Client: My target is a DUF4402 domain-containing protein from Abyssibacter: MSVLGLSATGAFAASQGNPGDTSSGSTTVTASVPPLIRIFNLADINLGTYNPSDNDNSNEGLSGSTDVCVLMNNSTTYNVIVSSNTAAFQLDSATASDSIAFTAEFNGSPLTYNTALAGNTPDSASSLAVSNCDSGDADELVITIDETVLEDALAANDYTATLTLLVAED

My starting nanobody is: EVKLVESGGGLVQPGGSLRLSCAASGSTFRSYIMGWYRQTPGKQRDLVADILIDDITNYGDSVKGRFTISRDNTKNTVYLQMNSLKPEDTAVYYCYGVFGKLEQYWGQGTQVTVSS

Co-folded model of the target and the binder:
Amino acid sequence: MSVLGLSATGAFAASQGNPGDTSSGSTTVTASVPPLIRIFNLADINLGTYNPSDNDNSNEGLSGSTDVCVLMNNSTTYNVIVSSNTAAFQLDSATASDSIAFTAEFNGSPLTYNTALAGNTPDSASSLAVSNCDSGDADELVITIDETVLEDALAANDYTATLTLLVAED
Amino acid sequence: EVKLVESGGGLVQPGGSLRLSCAASGSTFRSYIMGWYRQTPGKQRDLVADILIDDITNYGDSVKGRFTISRDNTKNTVYLQMNSLKPEDTAVYYCYGVFGKLEQYWGQGTQVTVSS
Repeated sequence: MSVLGLSATGAFAASQGNPGDTSSGSTTVTASVPPLIRIFNLADINLGTYNPSDNDNSNEGLSGSTDVCVLMNNSTTYNVIVSSNTAAFQLDSATASDSIAFTAEFNGSPLTYNTALAGNTPDSASSLAVSNCDSGDADELVITIDETVLEDALAANDYTATLTLLVAED
Repeated sequence: EVKLVESGGGLVQPGGSLRLSCAASGSTFRSYIMGWYRQTPGKQRDLVADILIDDITNYGDSVKGRFTISRDNTKNTVYLQMNSLKPEDTAVYYCYGVFGKLEQYWGQGTQVTVSS
């Protein structure tokens, strides 16, 4: 009897039983779970109002932050890239027709516009099921406007930008 | 490996129009970001426009209202429609893309010259 399907090397195939008082066969069941990543728990960042009456020669600008939660189902690091609807790290005002530049940091590391920052540790590497991470070591996005930028800005109440954070497993 | 190929550059009179195309090959992933930077000699590259995977579009200040970026999702191809061209738009235009594990890729560049 020639059973070519049973001669496979390096892989298992189903096996078939022979006739007898008993007969046994086997089947292999396989499944896969892809690497997955989730970002959530972002909040809007309100940097507030620049008050020049507090301005001395110290570098006093505006700063604000949001927690960022990143969950993975794989024990590795992740990359993050940040882009903006203003096409740069800047807030735009339609009423003043002016822009004010900001800097961004993710977990204390500086970001460059549209450039991946690698080597980030997720808030969980074994589960996508955490509903929040405000009780732990959440990742953080920090936005800072240097005082010298604010001193040159035209007056407006509508300086804004919408940032998009994209994350992917390393 | 992802490869980006630009087309559509050239010489045009002020007030004219051009349409740039950039096709991505060598990847089965959809792009996270595709777009265009431009560079004049002695200056750094400036973002002209890009489009993200969720169709969010971003434009540099100097091109808002004149340029329109679009994407053909079935071909990993991005287009830049450039209207009301000015001499200041003269530059080498580079296609830019982010794929895979958020890796950046650049095309070879195409010259756009706006001159009477």

How does it sit?

Consultant: Every structure and binding outcome here is computed, not measured. Numbering runs sequentially along each chain, without an antibody scheme. In the binder's CDR3 loop, Leu102 lies against target strand residues Asn79 to Ile81, Val167 and Ala168. Binder Asp50, Tyr96 and Gln104 hydrogen-bond to target Asn114, CDR2 meets the target around Asn85, and framework Lys64 forms a salt bridge with target Asp92.

Client: Does serine in place of both binder Tyr96 and Gln104 enhance binding?

Consultant: No, it reduces predicted binding. Both CDR3 residues hydrogen-bond to the backbone of target Asn114, and the mutant has no reliable docked structure. Serine may be too short to reach, though either change could be responsible. The starting design remains the current lead.

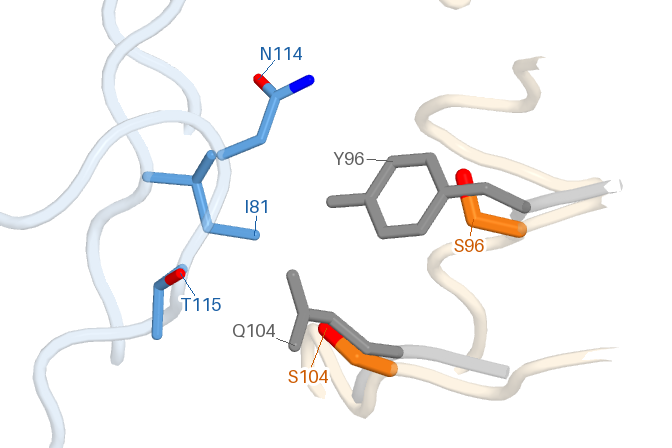
Serines in place of binder Tyr96 and Gln104, with old side chains gray, new ones orange, and target Ile81, Asn114 and Thr115 blue. Throughout, dashed lines are the polar contacts of just the one model drawn; a bond that most other predictions lack is treated as absent in the text.

Client: Which better describes the mutant with alanine in place of Lys101: stronger than the current lead, or weaker?

Consultant: Stronger, by prediction, so alanine carries forward. This CDR3 position keeps its backbone hydrogen bond to target Asn79 and still touches Asp170, but stops bonding to that residue's backbone and touching Glu169. Perhaps holding a flexible lysine still costs more than those contacts return.

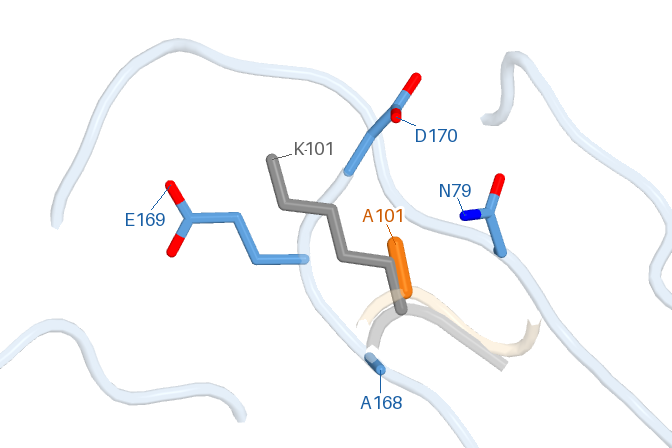
Alanine in place of binder Lys101, with target Asn79, Glu169 and Asp170.

Client: Can you tell me whether glutamate in place of binder Leu52, with serine in place of Ala101, damages the interface?

Consultant: Yes, predicted binding suffers greatly, so neither stays. In the current lead, CDR2's Leu52 rests on target Thr164 and Leu166, while Ala101 bonds to target Asn79. The mutant cannot be placed with confidence. A charge against that partly nonpolar surface is a plausible cause, but its effect isn't isolated.

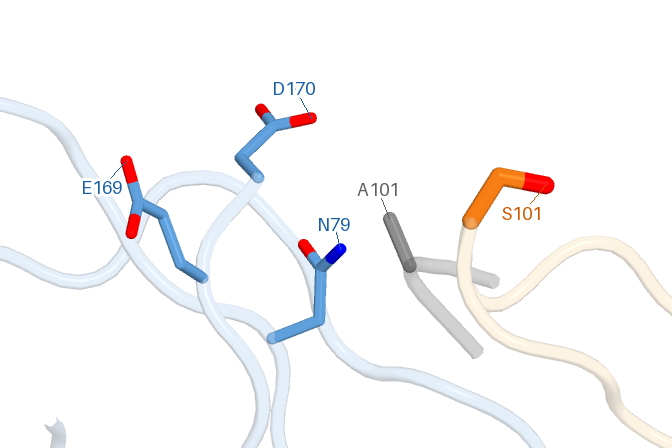
Serine in place of binder Ala101, overlaid on the earlier design's pose, with target Asn79, Glu169 and Asp170.

Client: Tell me whether the binder gains or loses affinity with glutamine in place of Asp50 and glycine in place of Asp54.

Consultant: It gains predicted affinity, and both CDR2 changes are kept. Gln50 retains the hydrogen bond to target Asn114 and also reaches Tyr113, while framework Tyr37 now bonds to target Asn114. Position 54 makes no lasting contact either way. The longer, neutral amide may suit this loop, although glycine could contribute too.

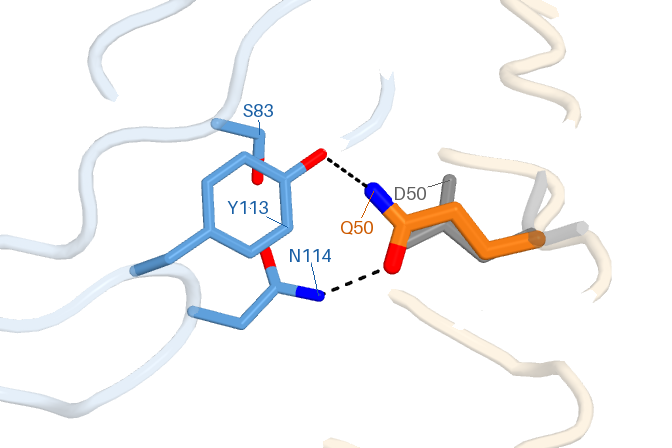
Glutamine in place of binder Asp50, with target Ser83, Tyr113 and Asn114.

Client: Hypothetically, would alanine in place of Asn58 make this binder worse or better?

Consultant: Better, as modelled, and it becomes the current lead. Asparagine at this CDR2 position touches target Asn85, whereas alanine touches Ala87 as well. A small methyl group may nestle against that loop more easily, even though binder Tyr37 loses its bond to target Asn114.

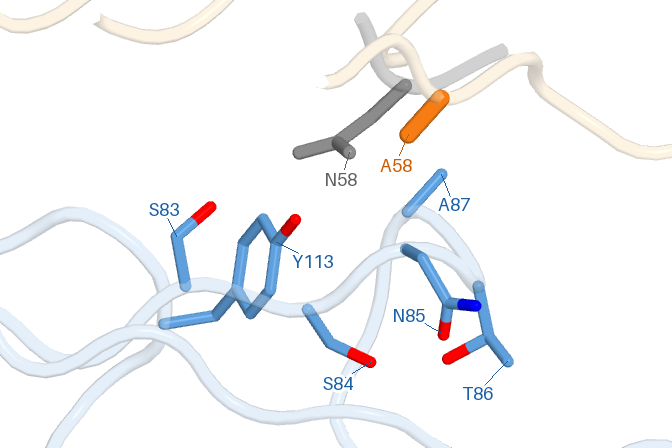
Alanine in place of binder Asn58, with target Asn85, Thr86, Ala87 and Tyr113.

Client: Does asparagine in place of binder Ala58, with lysine in place of Ala101, enhance binding?

Consultant: No, it sharply reduces predicted binding, so both alanines stay. Asn58 trades contact with target Ala87 for hydrogen bonds to Tyr113 and the Thr86 backbone, while binder Lys101 adds no contact. The new bonds may not repay the cost of stripping water from polar groups.

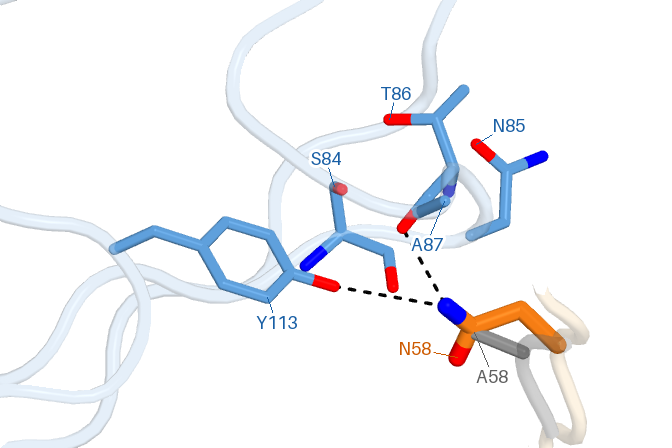
Asparagine in place of binder Ala58, with target Asn85, Thr86, Ala87 and Tyr113.

Client: With aspartate in place of Phe29 and lysine in place of Glu103, is the binder stronger or weaker?

Consultant: It is predicted to be stronger, and both changes join the current lead. Neither position, in CDR1 and CDR3 respectively, touches the target consistently before or after, so direct contacts don't explain it. Elsewhere, binder Tyr37 regains target Asn114, Gln50 bonds to the target's Ser84 backbone, and Leu52 meets target Ser83, while Ala58 leaves target Ala87.

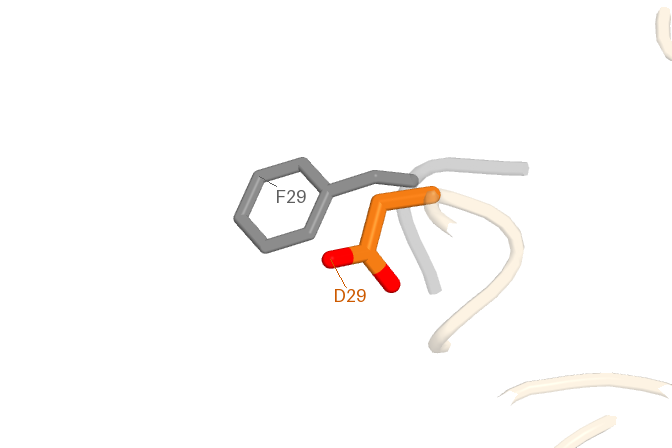
Aspartate in place of binder Phe29, with no target residue close enough to draw.

Client: Would you be able to tell me whether serine in place of binder Gln50, with arginine in place of Ala101, damages the interface?

Consultant: Yes, binding is expected to suffer, and both are dropped. Gln50 hydrogen-bonds to target Ser83, Tyr113, Asn114 and the Ser84 backbone, whereas serine only grazes Tyr113. Arg101 gains a salt bridge to target Glu169, but that apparently cannot make up for the lost network.

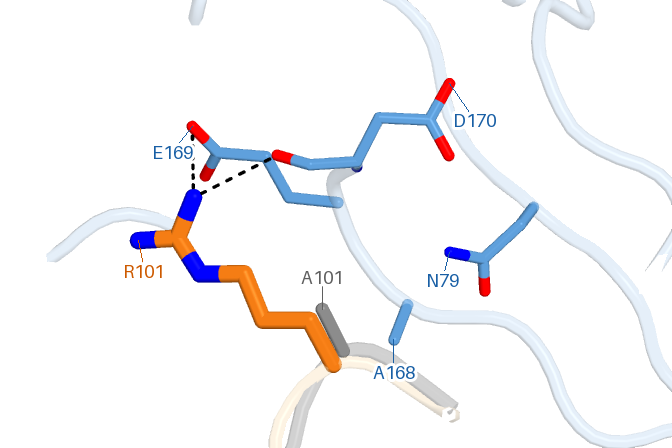
Arginine in place of binder Ala101, with target Asn79, Glu169 and Asp170.

Client: Tell me whether the mutant with serine in place of Leu102 gains or loses affinity.

Consultant: It loses a great deal of predicted affinity, so leucine stays. Leucine spans target Asn79 to Ile81 and Leu166 to Ala168, while serine merely brushes Asn79 and Ala168. Since this change comes alone, it points to a hydrophobic anchor on those strands.

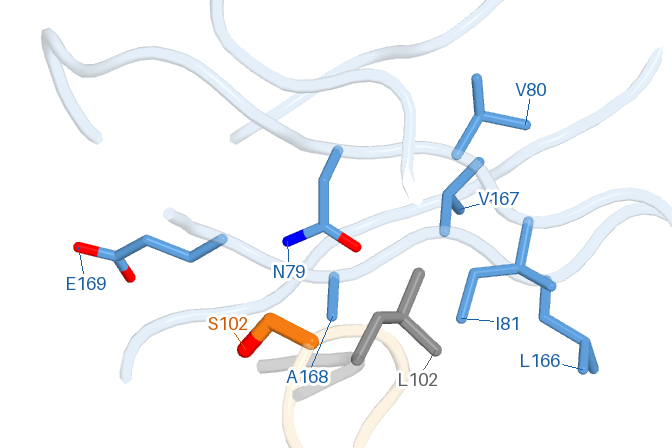
Serine in place of binder Leu102, with target Asn79 to Ile81 and Leu166 to Glu169.

Client: Would aspartate in place of Gln50, with arginine in place of Gln104, make the binder worse or better?

Consultant: Worse, by prediction, and neither is kept. Asp50 bonds only to target Asn114, and binder Tyr37 loses its own bond there. Arg104 preserves the bond to that residue's backbone, so I suspect position 50, without proof.

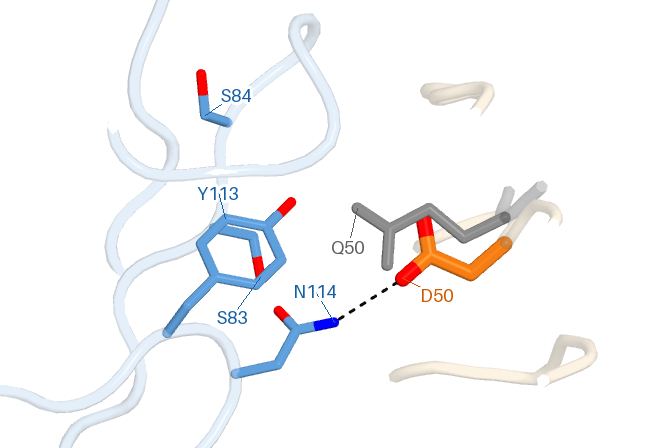
Aspartate in place of binder Gln50, with target Ser83, Ser84, Tyr113 and Asn114.

Client: Does tyrosine in place of binder Ile33, with threonine in place of Tyr96, enhance binding?

Consultant: No, computed binding falls steeply, so the current lead stands. There, CDR1's Ile33 leans on target Leu166, and Tyr96 lies against target Asn114 and bonds to its backbone. No trustworthy arrangement emerges for the mutant. Crowding at 33 or lost reach at 96 could explain it.

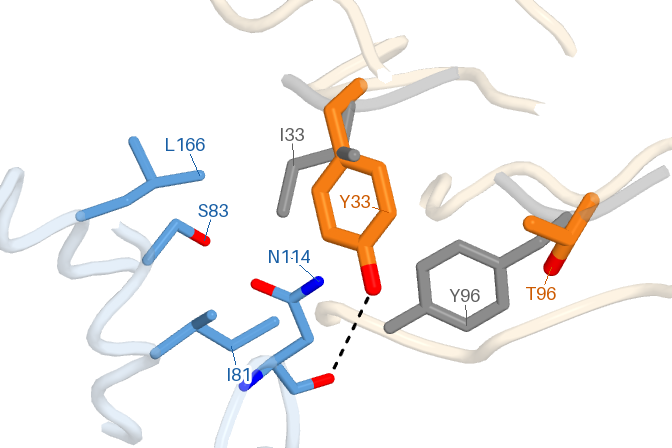
Tyrosine in place of binder Ile33 and threonine in place of Tyr96, with target Ile81, Ser83, Asn114 and Leu166.

Client: Which describes the mutant with proline in place of Tyr59 and isoleucine in place of Leu102: stronger or weaker?

Consultant: Weaker, as modelled, so both are set aside. Isoleucine keeps most of leucine's contacts but misses target Val80. Position 59 only skims the target around Ala87 either way. Isoleucine's branching may fit less well, or proline may strain CDR2.

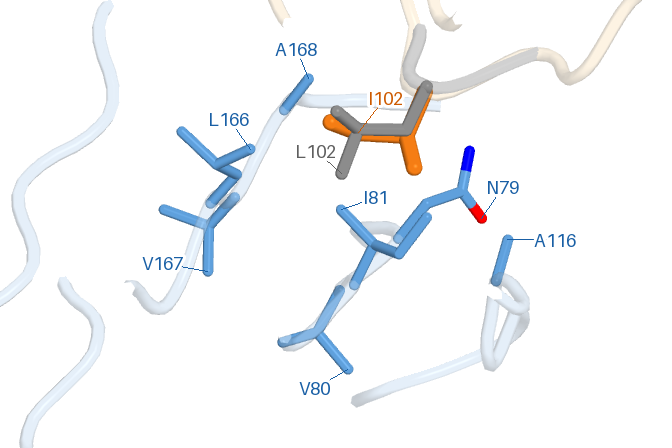
Isoleucine in place of binder Leu102, with target Asn79 to Ile81 and Leu166 to Ala168.

Client: Can you tell me whether leucine in place of binder Ala101 damages the interface?

Consultant: No, predicted binding holds about level, and alanine stays. Leucine gains contact with target Ala168 and Glu169, but the backbone bond to Asn79 goes, and binder Leu102 loses target Val80. These effects may cancel.

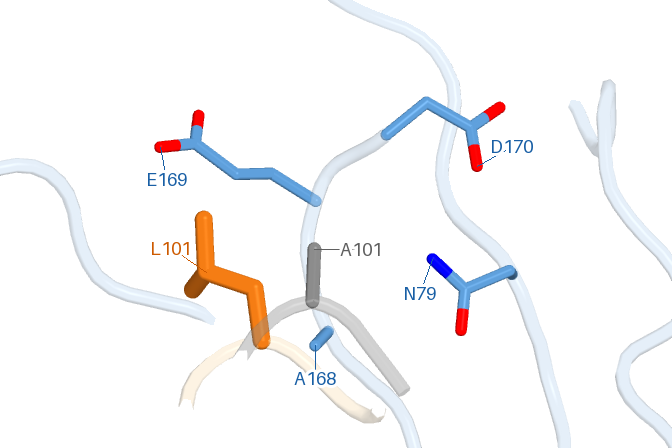
Leucine in place of binder Ala101, with target Asn79, Ala168 and Glu169.

Client: Tell me whether the binder gains or loses affinity with asparagine in place of Ala58 and glutamate in place of Lys103.

Consultant: It loses heavily in the prediction, so neither carries forward. Asn58 again bonds to target Tyr113 and the Thr86 backbone, while binder Gln50 loses the target's Ser84 backbone. Asparagine may disturb that neighbouring network. Position 103 still has no stable contact, but its charge reversal could matter too.

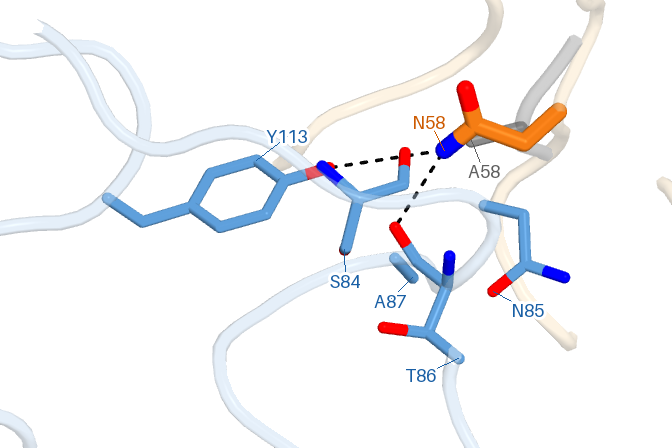
Asparagine in place of binder Ala58, with target Ser84 to Ala87 and Tyr113.

Client: Hypothetically, would glutamine in place of Tyr59 make the binder worse or better?

Consultant: Neither; computed binding is about the same, and tyrosine stays. Both side chains make only glancing contact with target Ala87, suggesting that this CDR2 position contributes little directly.

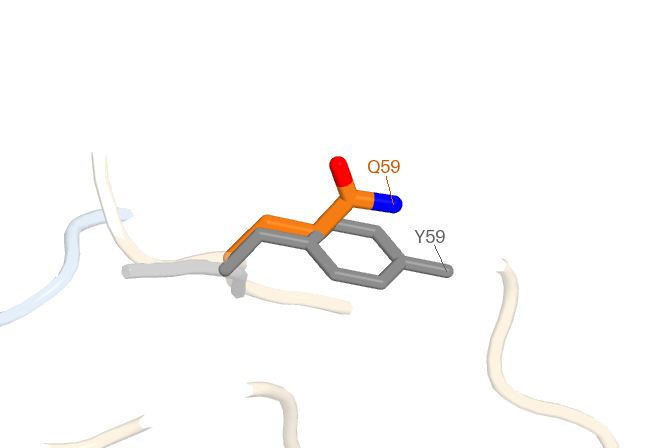
Glutamine in place of binder Tyr59, with no target residue near enough to draw.

Client: Does lysine in place of binder Tyr32, with isoleucine in place of Leu52, enhance binding?

Consultant: No, predicted binding is essentially unaltered, and the current lead stays. In CDR1, lysine gives up most of tyrosine's contact with target Leu166. Isoleucine keeps target Ser83 and Thr164 and adds Ser84. The changes may each be tolerated, or may offset each other.

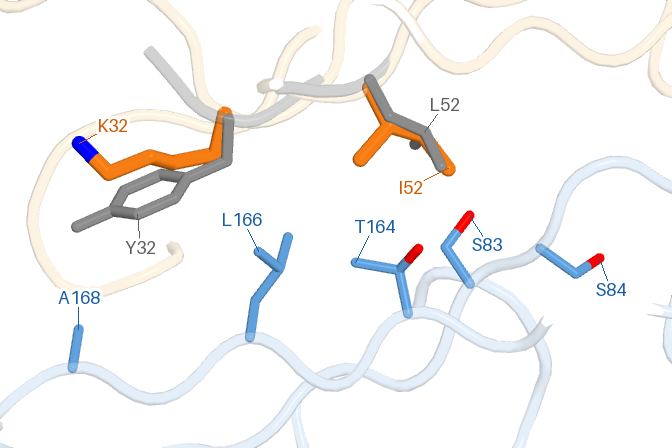
Lysine in place of binder Tyr32 and isoleucine in place of Leu52, with target Ser83, Ser84, Thr164 and Leu166.

Client: Which design is best overall?

Consultant: The one carrying Asp29, Gln50, Gly54, Ala58, Ala101 and Lys103. It is predicted to bind far better than the start, with a confidently modelled interface.

Its sequence is: EVKLVESGGGLVQPGGSLRLSCAASGSTDRSYIMGWYRQTPGKQRDLVAQILIGDITAYGDSVKGRFTISRDNTKNTVYLQMNSLKPEDTAVYYCYGVFGALKQYWGQGTQVTVSS

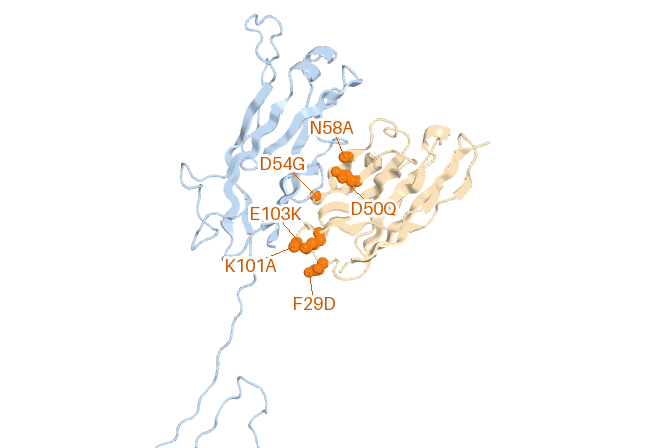
The final complex, with the target pale blue, the binder pale orange, and side chains that differ from the start as orange spheres.

Client: What does this target want from a binder?

Consultant: The predictions favor leucine at binder position 102, covering the target strands around Ile81 and Val167, and a small alanine at 58 against the target's Asn85 loop. At 101, alanine suffices, leucine is tolerated and lysine fares worse.

Paired changes give less certain guidance. They favor glutamine at 50, linking target Ser83 and Ser84 with Tyr113 and Asn114, tyrosine at 96 against target Asn114, and aliphatic side chains at 33 and 52 on target Leu166 and Thr164. Asp29, Gly54 and Lys103 accompany predicted gains without steady contacts of their own.

The predictions disfavor serine at 102 and asparagine at 58, and probably shorter side chains at 50 or 96 and a negative charge at 52. An added hydrogen bond or salt bridge is not enough reason to keep a change, since several mutants gain one and still lose predicted affinity.